# Side-chain swaps in a minibinder against a Mop domain-containing protein

The target is a Mop domain-containing protein, and the sequence used here may cover only part of it.

Target sequence: MKISARNQIVGKVSEIKNGPVNSEVIVATTGGDQIVSVITNSAVVSLGLKVGSEAVCIFKAQSVLLAKADIALAVSARNKIKGTISEIKDGAVNCEVIIATAGGLNVTAIVTEDAKKELSLAKGDTVYAIIKASSILVGAN

The site combines the target's N-terminal loop with strands and helices that present both aliphatic and polar side chains. The binder is a helical miniprotein of 77 residues.

Starting binder sequence: SKKYSGLSRDEKFKVLVRLVREAAERDGDEDADSDIKVFRQYLKSPAAFQTLIDWLRDWADEFPEDFSEEFLAFLNS

Co-folded model of the target and the binder:
């Protein structure tokens, strides 16, 4: 397993929703995808994030849950990103699944080979990448 | 743990960078320096640095196999 966050998505901050301790920072890609991160208010201030800021969202491939499109109606999550499986790279225990959105964004997931079989994942399948907002770290770009 | 006690935020960040790079080298991971670029931004204040550490702790709790024993000890110090 690799320590790095394989998902590094660049966009512009489209909205910051301030809470009492934490803020949601919404980053919009040029292709129309949106990524929601949750960080502390002090981090928002320290990073100088404002609407219009260029930002990067990072998260691990292992933090990405996959759901088939027919199940997506029952799933509520802050990040639910529809895409098509463009590549599956099998390993001994785990596989990498690359999801391409209509907006040209690539999202990488790592799932077990058993999960791949249980979900019947194949290239060309429509899936949703589900990521907790708290699993995403945002930085200024 | 007393091993990292007394270190400044900057000194702790140098330890973090070393630990990330050691894990990346072990696994042939060429992408770790881009993570460090984002992590460095959280060094700007004590509260932002704690946000980064808490985020890494949540990662380590979910995926402990990605972290060396020293790395886990550092995060929990």
């Amino acid at each position: 397993m690799k320590i790095s966050a394989r998902n590094q998505i660049v966009g512009k901050v489209s909205e910051i929703k301030n809470g009492p301790v934490n803020s949601e920072v919404i980053v919009a890609t040029t292709g129309g995808d949106q990524i929601v991160s949750v960080i502390t208010n002090s981090a928002v201030v320290s990073l100088g994030l404002k609407v219009g800021s260029e930002a990067v969202c990072i998260f691990k491939a292992q933090s990405v849950l996959l759901a088939k499109a027919d199940i997506a109606l029952a799933v509520s999550a802050r990040n639910k990103i529809k895409g098509t499986i463009s590549e599956i790279k099998d390993g001994a225990v785990n596989c990498e699944v690359i999801i391409a959105t209509a907006g040209g964004l690539n999202v990488t997931a790592i799932v077990t080979e058993d999960a791949k079989k249980e979900l019947s994942l194949a290239k060309g399948d429509t899936v949703y990448a589900i990521i907790k907002a708290s699993s995403i770290l945002v930085g200024a770009n | 743990s007393k091993k990292y006690s007394g270190l400044s935020r900057d000194e702790k960040f140098k330890v973090l960078v070393r630990l990330v790079r050691e894990a990346a080298e072990r696994d042939g991971d060429e992408d770790a320096d881009s993570d460090i670029k984002v992590f460095r931004q959280y060094l700007k204040s004590p509260a932002a640095f704690q946000t980064l550490i808490d985020w890494l702790r949540d990662w380590a709790d979910e995926f402990p196999e990605d972290f060396s024993e020293e790395f886990l000890a550092f995060l929990n110090s």

All structures and effects on binding are computed, not measured. Each step is compared with the baseline, the best design so far. Target residues are always labelled as such, and all others belong to the binder.

## Step 1: D35E/P46A/T51H

D35E/P46A/T51H lowers predicted affinity. In helix 2, E35 keeps the hydrogen bond to the backbone of target A5 but loses the one to target Q8. In helix 3, H51 gives up threonine's bond to target T40, while position 46 makes no stable target contact. The lost bonds may account for the decline.

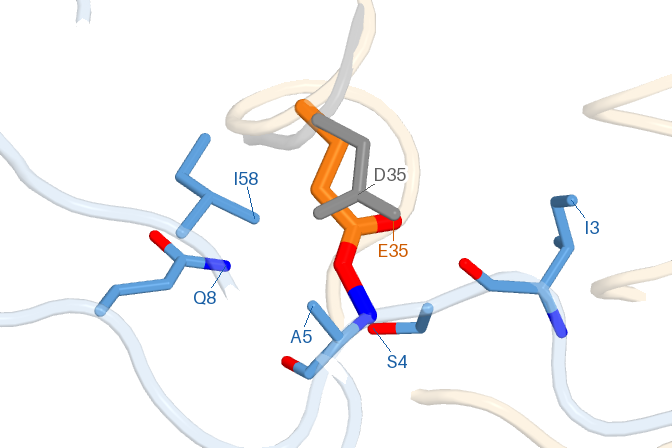
D35E, with the old side chain in gray, the new one in orange, and target S4, A5 and Q8 in blue. These views use one predicted model apiece and draw its polar contacts as dashes; the text follows the consensus of the predictions, so the two can differ.

## Step 2: S34T/D66Q

The predicted effect of S34T/D66Q is negative. T34 in helix 2 touches target Q8 without serine's hydrogen bond. Loop residue Q66 stays against target M1 but loses aspartate's salt bridge to target K60 and bond to target Q62, so both swaps remove polar pairings.

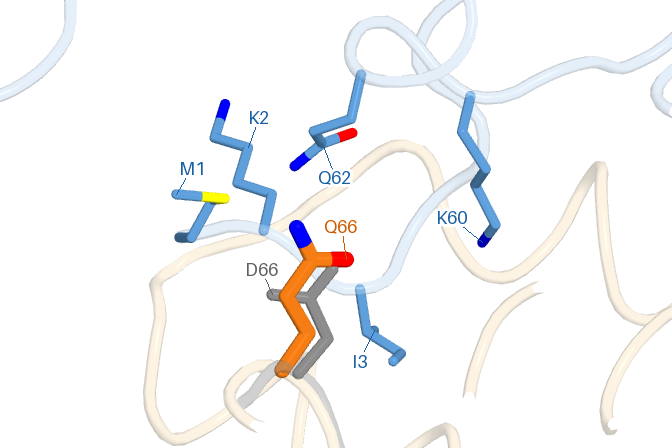
D66Q beside target M1, K60 and Q62.

## Step 3: W59Y

With W59Y, predicted affinity is lower. Both rings rest against target K60 from helix 3, so the contacts leave the difference unexplained.

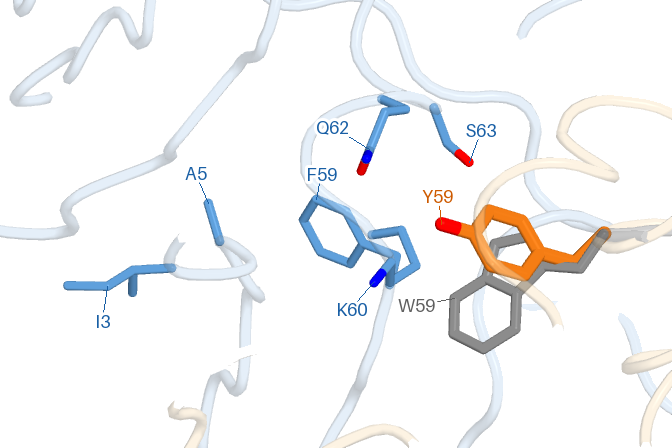
W59Y with target I3, K60 and Q62.

## Step 4: G28Q/Y42W

G28Q/Y42W has a strongly negative predicted effect, and the binder can no longer be placed reliably. In the baseline, loop residue G28 only grazes target K2, whereas Y42 in helix 2 nestles among target A43, L47 and L137 and bonds to the backbone of target V138. Tryptophan, bulkier and lacking the hydroxyl, may not fit there, although losing a flexible glycine could also matter.

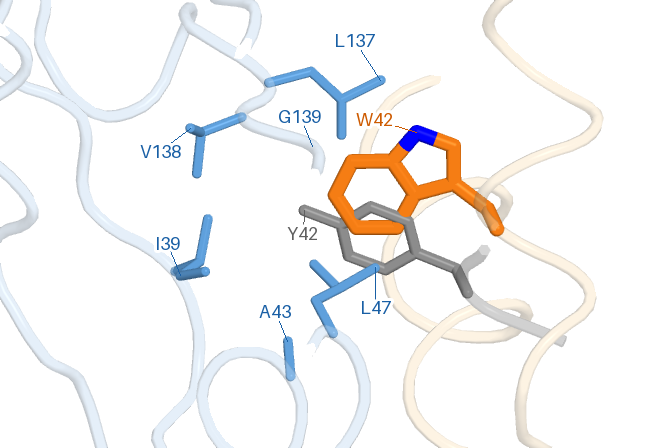
Y42W among target A43, L47, L137 and V138.

## Step 5: A47E

A47E raises predicted affinity and enters the baseline. Alanine in helix 3 scarcely reaches target S42, whereas the longer glutamate lies against it. F63 also gains contact with target K60, and the added packing plausibly explains the benefit.

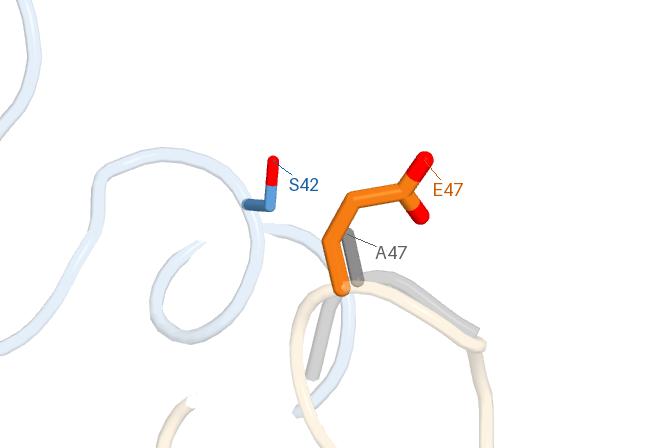
A47E next to target S42.

## Step 6: S34E/D66E

Predicted affinity is lower for S34E/D66E. E66 preserves the contacts with target M1 and Q62, but E34 loses the hydrogen bond to target Q8. Glutamate may be too long for that pairing.

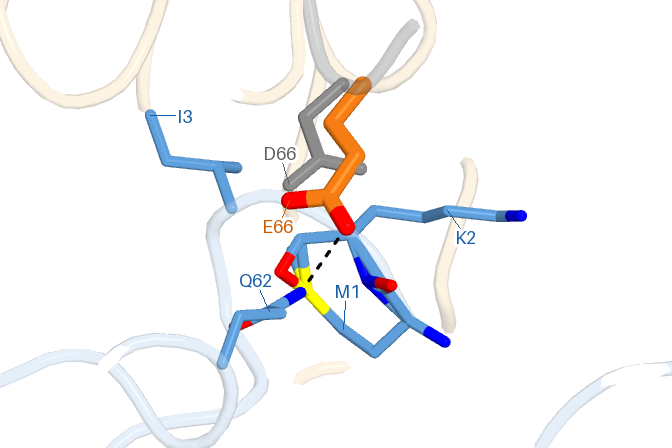
D66E with target M1 and Q62.

## Step 7: S5A/D31M/T51F

S5A/D31M/T51F has a positive predicted effect, and all three swaps are kept. F51 trades the hydrogen bond to target T40 for broader packing across target I39, T40 and L137. M31 in helix 2 lies along target R6 and Q8, which aspartate only skimmed, and loop position 5 has no lasting target contact. Greater nonpolar burial probably outweighs the contacts lost at E47, W55 and F63, though no swap is isolated.

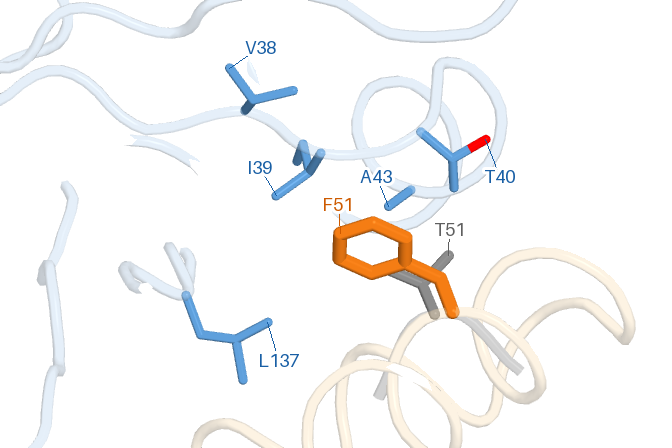
T51F beside target I39, T40 and L137.

## Step 8: D35E

On its own, D35E gives lower predicted affinity. Glutamate bonds to target S4 and the backbone of target A5, but no longer to target Q8. Elsewhere, D29 and W55 lose bonds to the target backbone, and D66 loses its salt bridge to target K60. The extra methylene seems to unsettle the wider interface in this baseline.

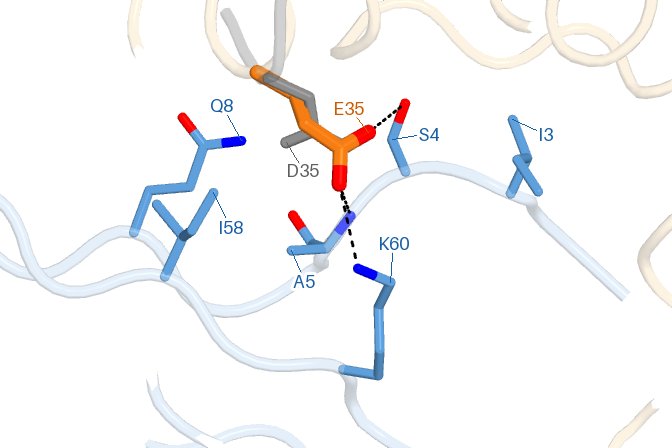
D35E with target S4, A5, Q8 and K60.

## Step 9: A48Q

For A48Q, the predicted effect is negative. Glutamine in helix 3 keeps contact with target A43 and adds hydrogen bonds to target S46 and the backbone of target S42. However, S45 loses its bond to target S46, and W55 its bond to target S134. The new bonds may simply displace existing ones.

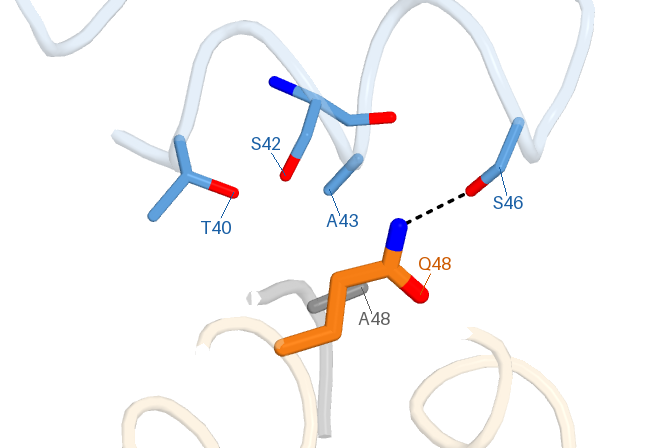
A48Q near target S42, A43 and S46.

## Step 10: D35L

D35L lowers predicted affinity. Leucine meets target I58 but gives up the contacts with target S4, A5 and Q8, and D29 and M31 also lose contacts with the target's N-terminal loop. Nonpolar packing apparently cannot replace hydrogen bonding here.

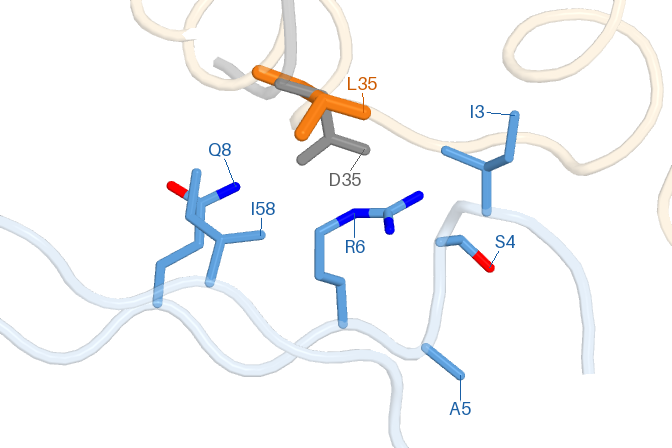
D35L with target A5, Q8 and I58.

## Step 11: A24K/D35Q/F63W

Predicted affinity is much lower with A24K/D35Q/F63W. Q35 bonds to the backbone of target I3 and A5 but loses target Q8. K24 in helix 1 finds no stable target partner, loop residue W63 touches target Q62 as phenylalanine did, and the D66 salt bridge disappears. Losing the charge at position 35 may contribute, but the cause cannot be assigned.

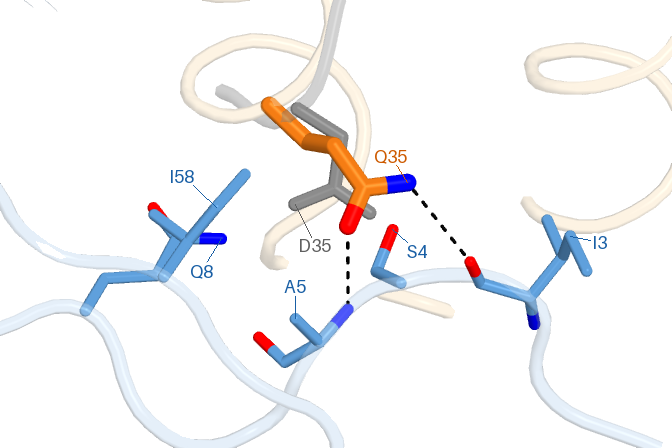
D35Q beside target I3, A5 and Q8.

## Step 12: D10E/D35E

D10E/D35E has a negative predicted effect. Position 10 in helix 1 does not engage the target. As in step 8, the bond from position 35 to target Q8 and the D66 salt bridge are lost, making D35E the likelier cause.

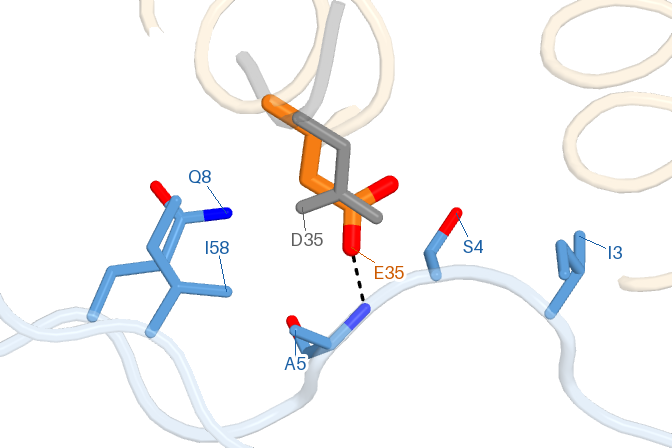
D35E near target S4, A5 and Q8.

## Step 13: E47T/W59Y

E47T/W59Y leaves predicted affinity far lower. T47 touches target S42, and Y59 bonds to target Q62 while losing tryptophan's contacts with target I3 and S4. The D66 salt bridge also goes. Removing the glutamate favored in step 5 may compound the tyrosine penalty seen in step 3.

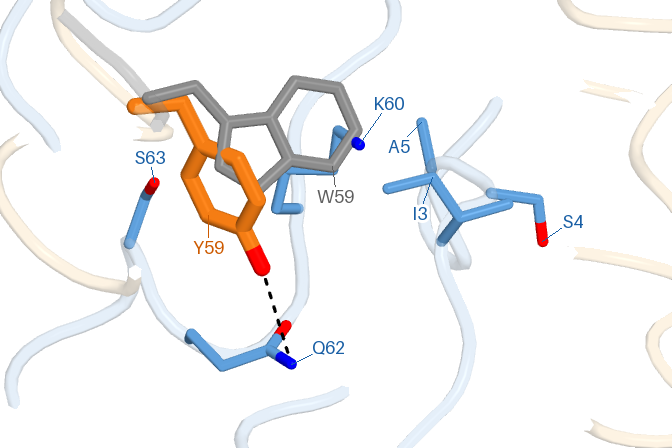
W59Y with target I3, S4, K60 and Q62.

## Step 14: D35E/A48L/E65D

The predicted effect of D35E/A48L/E65D is strongly negative. L48 extends to target S46, but E35 loses target Q8 and loop residue D65 withdraws from target M1. D29 also sheds contacts with target K2, I3 and S4, suggesting a poorer fit along the target's N-terminus.

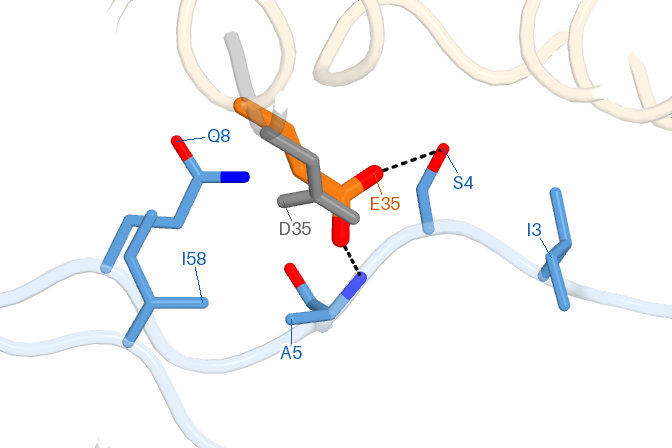
D35E alongside target I3, S4, A5 and Q8.

## Step 15: G28E/D35T/Q41H

With G28E/D35T/Q41H, predicted affinity is much lower. T35 retains the bonds to target A5 and Q8, H41 in helix 2 retains contact with target L47, G139 and A140, and E28 only brushes target K2. Such similar contacts do not explain so large a drop.

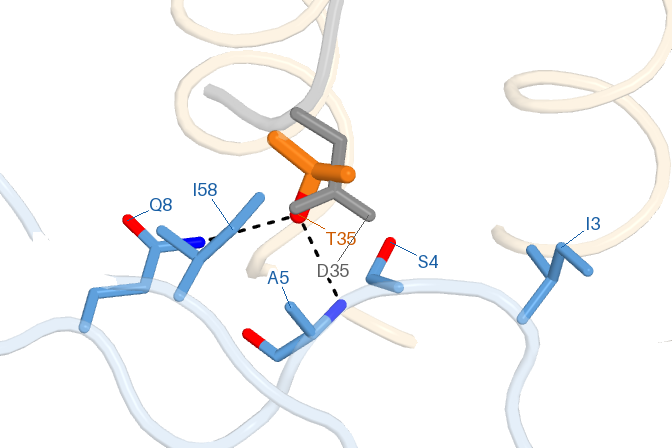
D35T with target S4, A5 and Q8.

## Step 16: D35E/W59Y

D35E/W59Y leaves predicted affinity essentially unchanged, and the baseline stands. E35 now forms a salt bridge with target K60 in place of D66, while Y59 bonds to target Q62. Each swap was unfavorable when tried alone, so the smaller ring may compensate by letting glutamate reach the lysine.

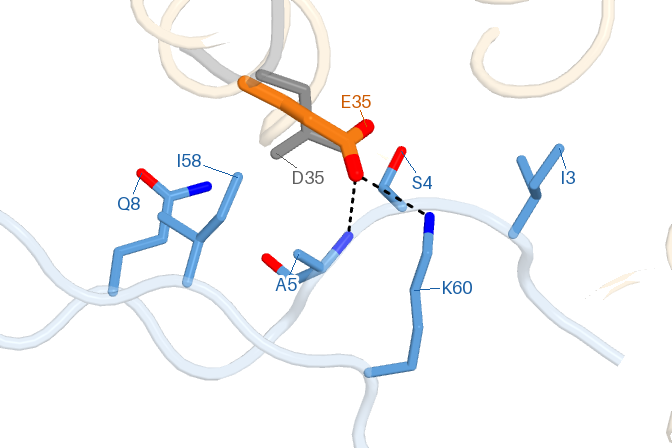
D35E beside target A5 and K60.

## Step 17: S34N

The predicted effect of S34N is neutral, and the swap is not kept. N34 gains a hydrogen bond to target Q8 as D35 loses its own, probably an even exchange.

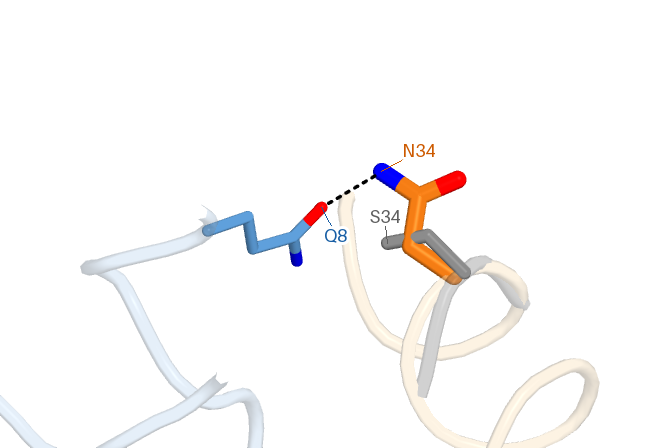
S34N next to target Q8.

## Step 18: S45D/W59F

S45D/W59F gives higher predicted affinity and becomes the baseline. Loop position 45 switches its hydrogen bond from target S46 to target S42. F59 lies against target K60 and Q62, and W55 also meets that lysine, although the D66 salt bridge is lost. Either the new bond or the rearranged aromatic packing could supply the gain.

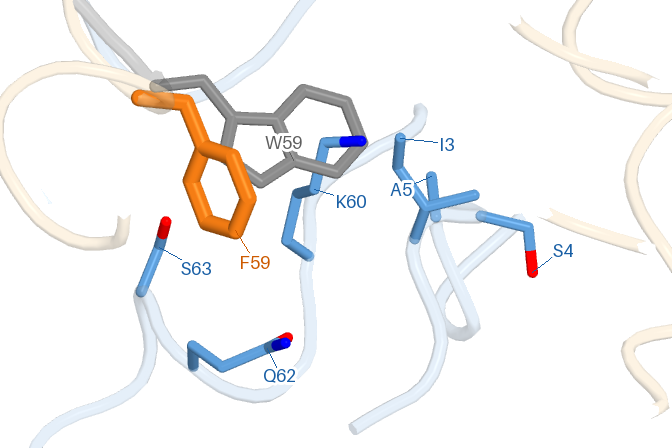
W59F with target I3, K60 and Q62.

## Step 19: D35E/F71Y

Predicted affinity is higher with D35E/F71Y, and both swaps are kept. E35 holds the backbone of target A5 and exchanges the bond to target Q8 for a salt bridge with target K60. Y71 in helix 4 stays on target I3, now joined by F59 and D66. As in step 16, a smaller ring at position 59 seems to permit the bridge, though Y71 may share the credit.

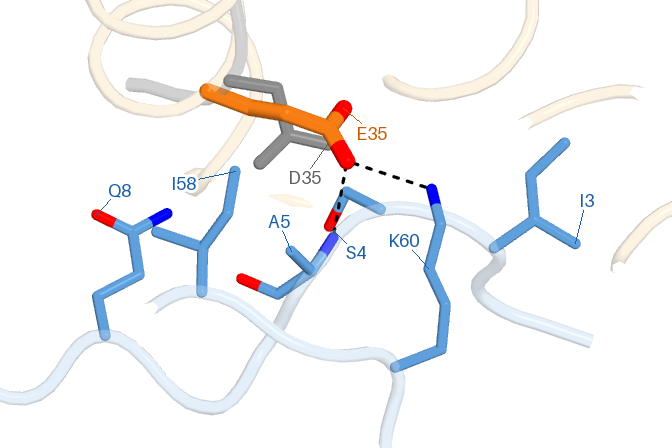
D35E among target S4, A5 and K60.

## The final design and what the target favors

The best design carries S5A/D31M/D35E/S45D/A47E/T51F/W59F/F71Y. Its predicted affinity is far higher than that of the start, and its interface is modelled with confidence.

Final binder sequence: SKKYAGLSRDEKFKVLVRLVREAAERDGDEMADSEIKVFRQYLKDPEAFQFLIDWLRDFADEFPEDFSEEYLAFLNS

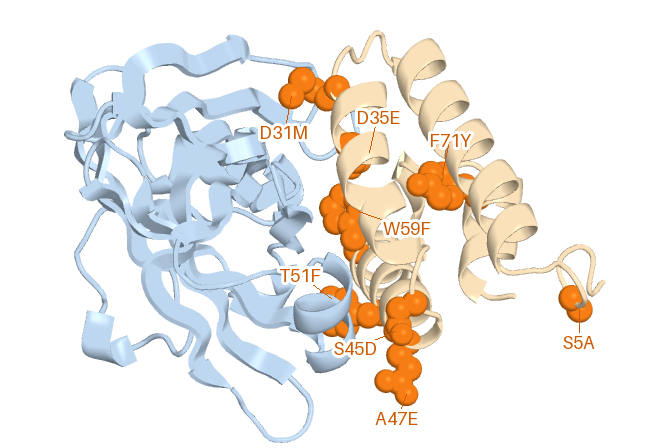
The final complex, with the target in pale blue, the binder in pale orange and the changed side chains as orange spheres.

The predictions favor aromatic side chains over the target's aliphatic surface. F39, Y42, F51 and W55 surround target L137, while F59, F67 and Y71 cover target I3. D29, E35, Q41, Y42 and W55 add hydrogen bonds to the target backbone. Around these, the favored design places methionine at position 31 and acidic residues at 45 and 47, of which only E47 is shown to help on its own.

Positions 35 and 59 appear coupled. Aspartate is preferred at 35 when 59 is tryptophan, whereas glutamate bridges to target K60 only when 59 carries a smaller ring. The predictions disfavor the uncharged replacements tried at 35, larger residues at 48, and tyrosine at 59 without E35. Swaps at 42 and 66 also call for caution, although they, like several of the others, are tested only in combination. An added hydrogen bond offers no predicted benefit here when it takes the partner of a neighboring residue.